The target is a cupin type-2 domain-containing protein from Candidatus Firestonebacteria.

Target sequence: MYLKKFKNGILLDRKTSINLELGLVKKKKDQLTALGLHLDEEEVYIVLKGKGRLLLGKKYKNVGPGTVVYVPAGVPHQFKALSNDFEYIYAATWPEELKKKKGSRS

Starting minibinder: MLPAGTRLTVEEQYVADDGRAVMTLVAEDGTRYEAELLDSRDHHAPAPVMVTLKEAAPGPAEVDLASPDRSADGRRILRRIR

Folding the sequences together gives this model.
Amino acid sequence: MYLKKFKNGILLDRKTSINLELGLVKKKKDQLTALGLHLDEEEVYIVLKGKGRLLLGKKYKNVGPGTVVYVPAGVPHQFKALSNDFEYIYAATWPEELKKKKGSRS
Amino acid sequence: MLPAGTRLTVEEQYVADDGRAVMTLVAEDGTRYEAELLDSRDHHAPAPVMVTLKEAAPGPAEVDLASPDRSADGRRILRRIR
């Protein structure tokens, strides 16, 4: 059994989980995440507090508490905080099979 | 040519009209570069303000960039834009 209360930073790491990482992210207004693109990872975001601007693919959308975001593999993504209390959880995947098979199928 | 270890200031990150995820960079001498993101490793790190080259980049080249908090880590295509 693995129980963890929310705290800033990684909530579930790859020492505990084979395929998953979860983290809590807090941002102040105008702060950006690094623009990300993961060939093999899917992500889910759950917005907990505040307001943010999501970039997903080529589209921008403002989001608030209760918003759930699915990010397909290969799709660029970025958040910008639009409030000082912007807070969300992310979950991300690591496909172990692809790490082993990189460059093995052509 | 940029030697390994060269530091570049991050100017902007955006998605271009053709769907490429792009980072614009400025070298110390004012030369500008574009780095197209192929695959990133960070999960929700702050947007980087500076990156370094892991490998020398003589022209359009696939490179690894790095930042102290690993927020810029990943494979990219680097090219000069002026």

All structures and binding outcomes here are computed predictions, and none comes from an experiment.

## Mutant 1

S40→L + H43→Y + H44→M is predicted to weaken binding relative to the starting design. Originally, binder S40 hydrogen-bonds to target L37 and H38, binder H43 to target E21 and E41, and binder H44 to target E43 and Y88. The replacements may disrupt this polar network, but the mutant cannot be placed reliably enough to tell.

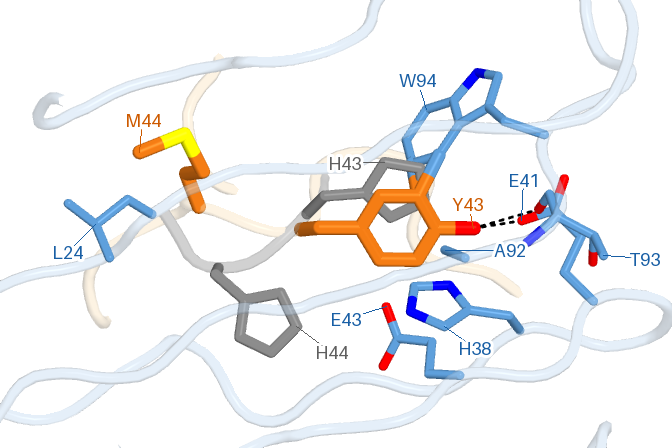
H43→Y and H44→M near target H38, E41 and E43, with old side chains gray, new ones orange and target residues blue. Dashes in these pictures mark polar contacts in a single prediction; the description keeps to bonds found in a majority of the models.

## Mutant 2

Q13→H + D39→L + A47→V is strongly disfavored by the calculation, and its position is uncertain. In the starting design, binder Q13 and D39 hydrogen-bond to the backbone of target L35 and L39, respectively, while binder A47 pairs with target L32. Leucine's side chain cannot hydrogen-bond, a plausible part of the cost.

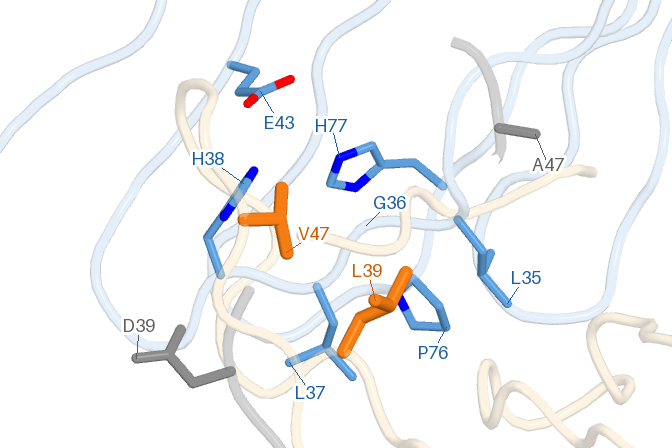
D39→L and A47→V overlaid on the earlier pose, with target L35, L37 and H38.

## Mutant 3

A4→E + T6→S + H44→S gives a much better predicted binder. Binder loop residue H44 lies against target V25, Y45, Y88 and Y90. Serine keeps the Y88 hydrogen bond and the packing on Y88 and Y90, giving up V25, Y45 and the bond to E43. Elsewhere, binder R76 gains a hydrogen bond to target L35's backbone, and binder A21 loses contact with L35.

Positions 4 and 6 make no lasting contact, so a better fit of the smaller residue at 44 is the likeliest explanation, though it is not tested alone. This becomes the best design so far.

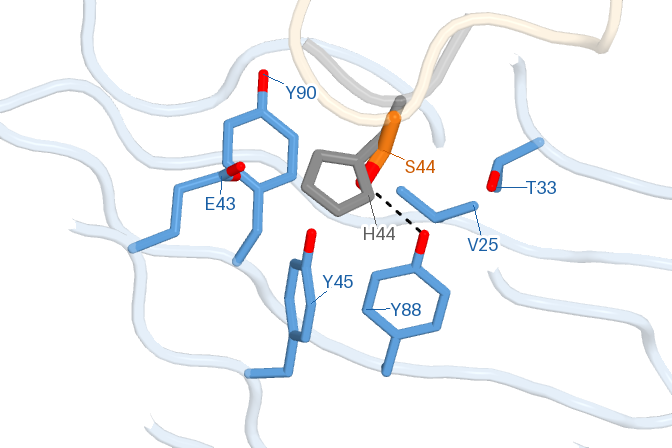
H44→S among target V25, E43, Y45, Y88 and Y90.

## Mutant 4

With L8→F + V22→L + G59→P, predicted binding is sharply reduced, and no dependable complex emerges. Binder V22 only grazes target L35 and the other positions lie outside the interface, so contacts do not explain the loss.

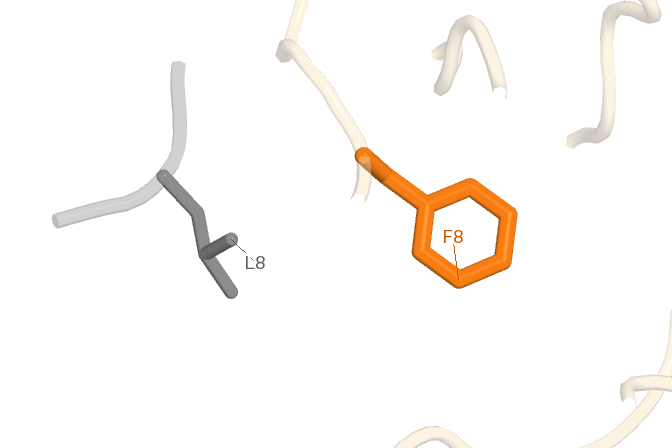
L8→F overlaid on the earlier pose, with no target residue nearby.

## Mutant 5

The predicted effect of Y14→E + L37→R + P46→K is strongly negative, leaving the placement unresolved. Binder strand residue L37 normally rests on target G36 and L37, a nonpolar patch that may suit arginine poorly. The other substitutions also add charges, at the interface's edge.

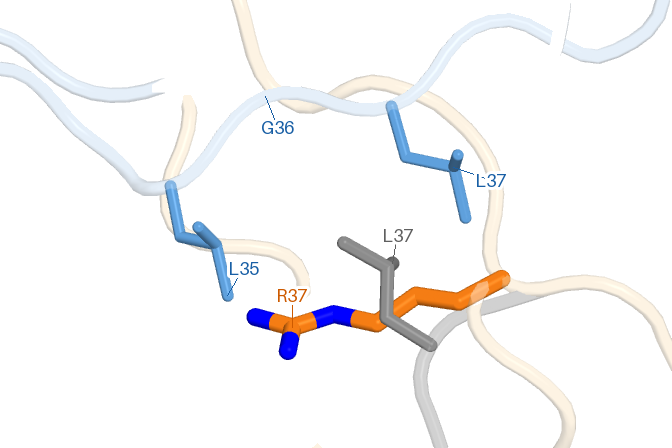
L37→R beside target L35, G36 and L37.

## Mutant 6

V15→I + A45→P + A47→G is a much poorer predicted binder, with no trustworthy pose. In the best design so far, binder V15 contacts target L55, K58 and P76, while binder A45 and A47 pair backbone to backbone with target A34 and L32. Proline lacks a backbone NH and glycine adds flexibility, so either could undo this pairing.

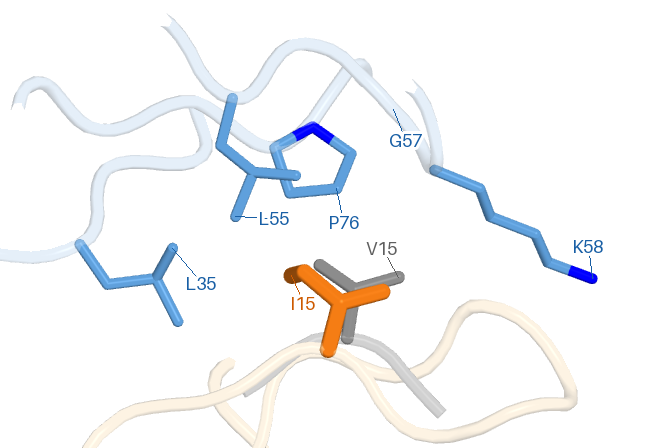
V15→I near target L35, L55, K58 and P76.

## Mutant 7

For V22→L + R70→G + D73→S, predicted binding is improved. Binder L22 brushes target L35 just as valine does. Binder position 70 loses a slight contact with target Y90, and position 73 loses a salt bridge to target R14. Binder A21 regains its packing on L35, while R76 loses its bond there.

These exchanges do not clearly explain the gain, but the salt bridge appears dispensable. All three substitutions carry forward into the new best design so far.

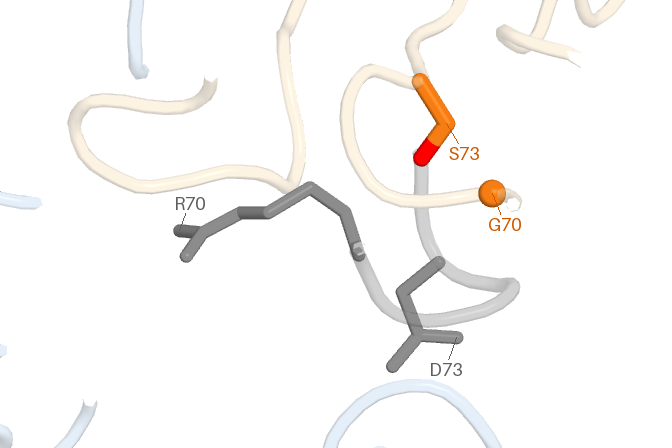
R70→G and D73→S, with the old binder overlaid on the new pose and no target residue nearby.

## Mutant 8

The calculation heavily disfavors L22→F + H43→Y + P48→I and cannot settle on a complex. Before substitution, binder H43 bonds to target E21 and E41 and nestles against H38, Y90 and A92, while binder P48 rests on target A34. Tyrosine, also present in mutant 1, may be too long for the histidine's site.

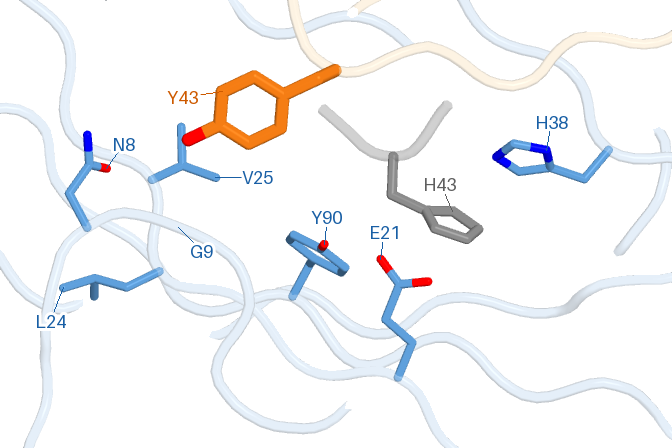
H43→Y overlaid on the earlier pose, near target E21, H38 and Y90.

## Mutant 9

D42→S + V49→P + A56→E is predicted to weaken binding. Binder position 42 keeps a glancing contact with target H38 and loses one with A34; the other loop positions stay clear of the target. So small a change leaves the result unexplained.

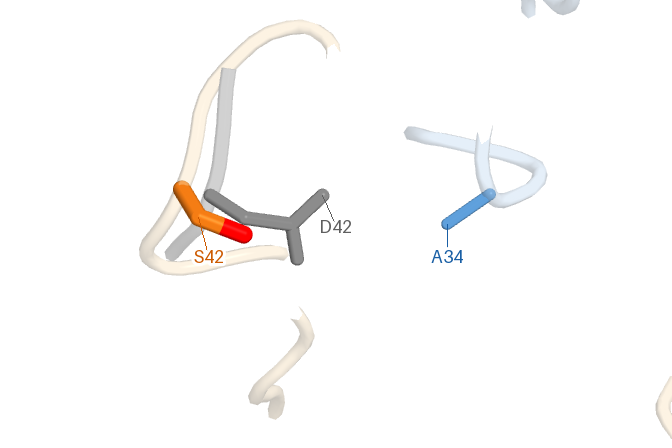
D42→S beside target A34.

## Mutant 10

L8→F + Q13→E + T52→I has a negative predicted effect. Binder E13 still packs against target L35 but loses the hydrogen bond to its backbone, probably because glutamate lacks glutamine's amide donor. Positions 8 and 52 remain outside the interface. The binder also shifts: its H43 leaves target E21 for A34 and G36, and its V15 leaves target K58.

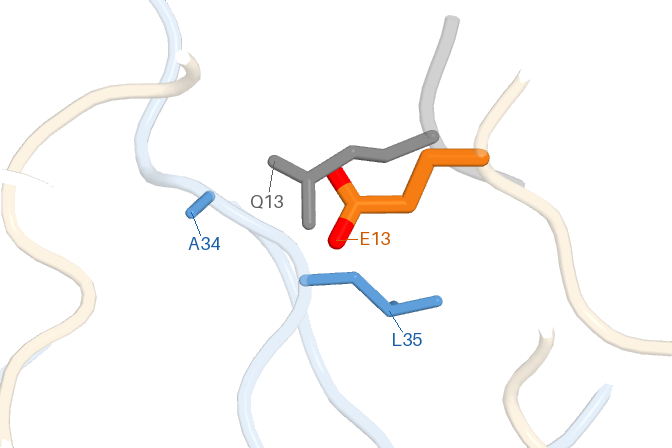
Q13→E beside target A34 and L35.

## Mutant 11

Predicted binding falls steeply with L22→M + D42→N + P46→Y. All three positions touch the target only lightly, although binder Y46 extends to target N8 and K26. Binder A45 gains contacts with target V25 and K27, but binder H43 and S44 lose their bonds to target E21 and Y88. The loop appears to trade important contacts for less useful ones.

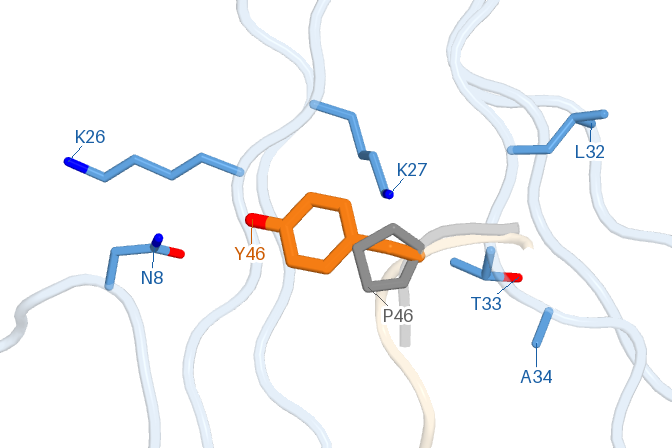
P46→Y near target N8, K26, K27 and L32.

## Mutant 12

A16→F + L37→A + L38→M is predicted to weaken binding greatly, and its pose is unreliable. Binder A16 and L38 are marginal contacts in the best design so far. Alanine at 37 would cover less of target G36 and L37, which may contribute.

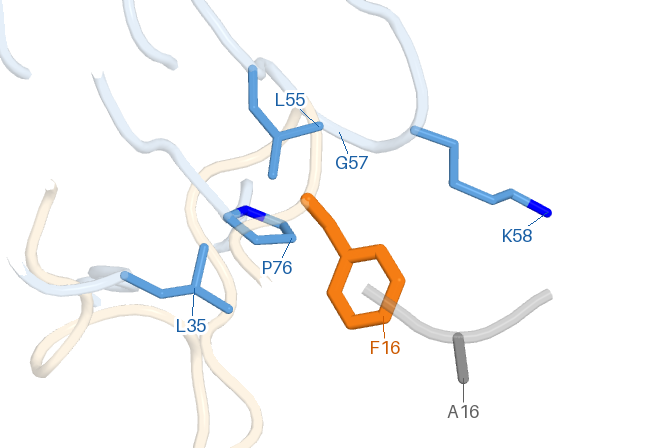
A16→F overlaid on the earlier pose, near target L55, K58 and P76.

## Mutant 13

Y14→R + L37→M + D42→S makes a poorer predicted binder. Binder M37 keeps contact with target L37 but loses G36, suggesting that branched leucine fits this patch better. Positions 14 and 42 remain peripheral, and binder H43 stops packing against target E21. D42→S, shared with mutant 9, could also contribute.

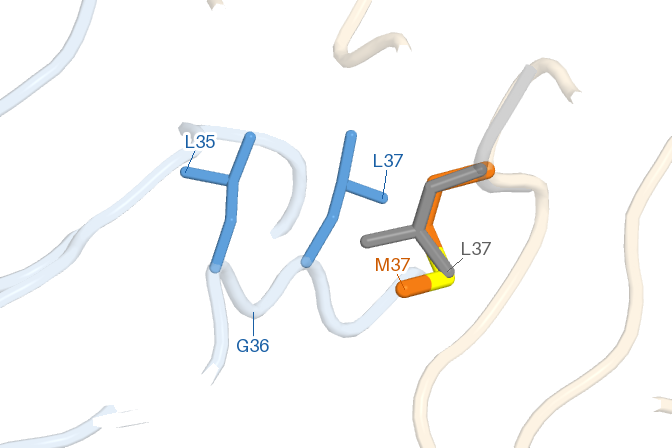
L37→M against target L35, G36 and L37.

## Mutant 14

L22→W + D39→L + H43→L is strongly disfavored by the calculation, which finds no convincing arrangement. Leucines cannot reproduce the side-chain hydrogen bonds from binder D39 to target L39, or from binder H43 to target E21 and E41. Bulky tryptophan at 22 may add strain.

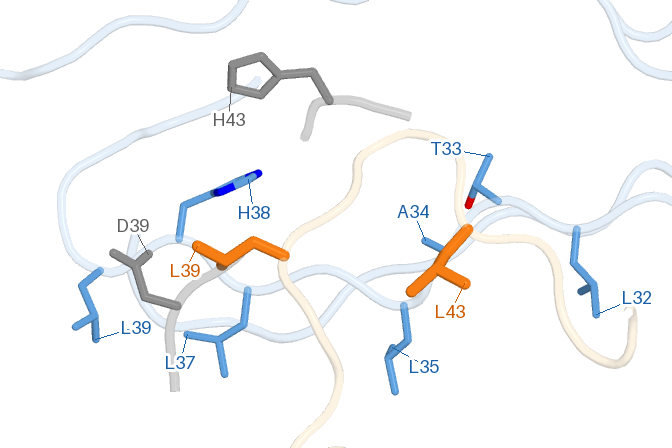
H43→L and D39→L overlaid on the earlier pose, with target L37, H38 and L39.

## Mutant 15

G19→E + H43→T + A45→N has a large negative predicted effect. Binder E19 now packs against target K58, binder V15 picks up target L55, and binder N45 preserves the backbone pairing with target A34. Binder T43, however, contacts only target H38. Threonine is polar but seems too short to reach the glutamates, the likeliest source of the loss.

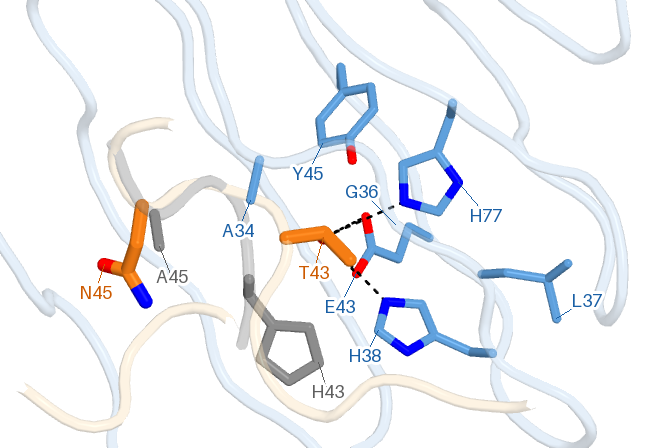
H43→T and A45→N near target A34, H38 and E43.

## Mutant 16

With L8→F + S44→D + R76→Y, predicted binding is essentially unchanged. Binder D44 keeps serine's contacts and adds packing and a hydrogen bond with target Y45, but sits near the like charge of target E43. These effects may cancel. Positions 8 and 76 make no lasting contact, and none of the substitutions is kept.

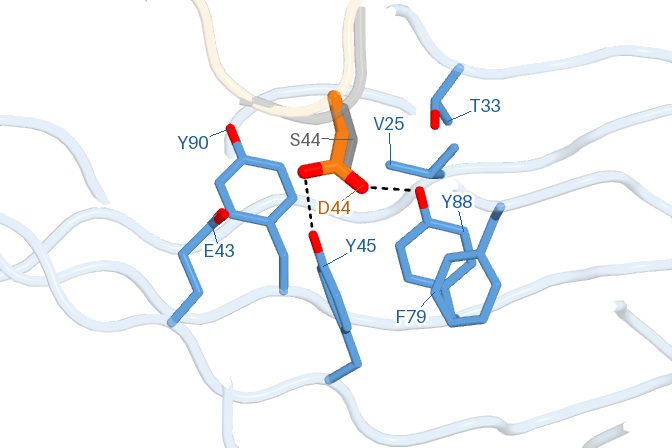
S44→D among target E43, Y45, Y88 and Y90.

## What the predictions favor

The best design overall is mutant 7, a much better predicted binder than the start, with a confidently modelled interface. It carries A4→E + T6→S + V22→L + H44→S + R70→G + D73→S.

Final sequence: MLPEGSRLTVEEQYVADDGRALMTLVAEDGTRYEAELLDSRDHSAPAPVMVTLKEAAPGPAEVDLASPDGSASGRRILRRIR

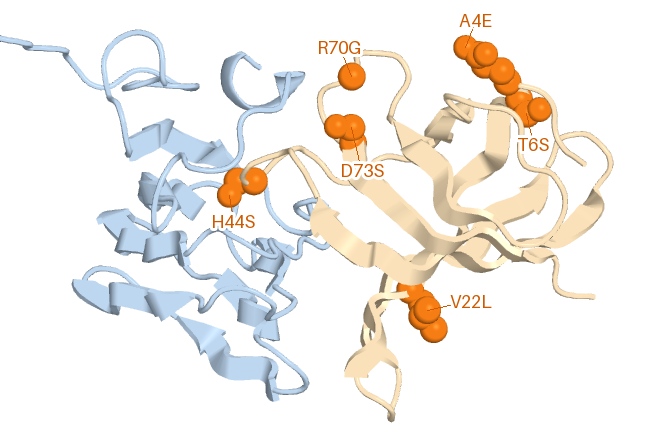
The final complex, with the target pale blue, the binder pale orange and substituted side chains as orange spheres.

Because substitutions come in groups, each preference is an inference. The predictions favor histidine at binder position 43, reaching target E21 and E41, and a small polar residue at 44, against target Y88 and Y90. Binder A45 and A47 pair with the backbone of target A34 and L32, with P48 resting alongside.

On the binder's strands, the predictions favor leucine at 37 over target G36 and L37, and hydrogen-bonding Q13, D39 and S40 facing the target backbone from L35 to L39. Small nonpolar V15 and A21 cover target L35, while binder D17 bonds to target K58.

The calculations argue against replacing H43 or L37, removing the polar groups at 39 and 40, or putting proline or glycine into the loop's backbone pairing. Extra contacts appear not to compensate for losing the bonds made by H43 and S44.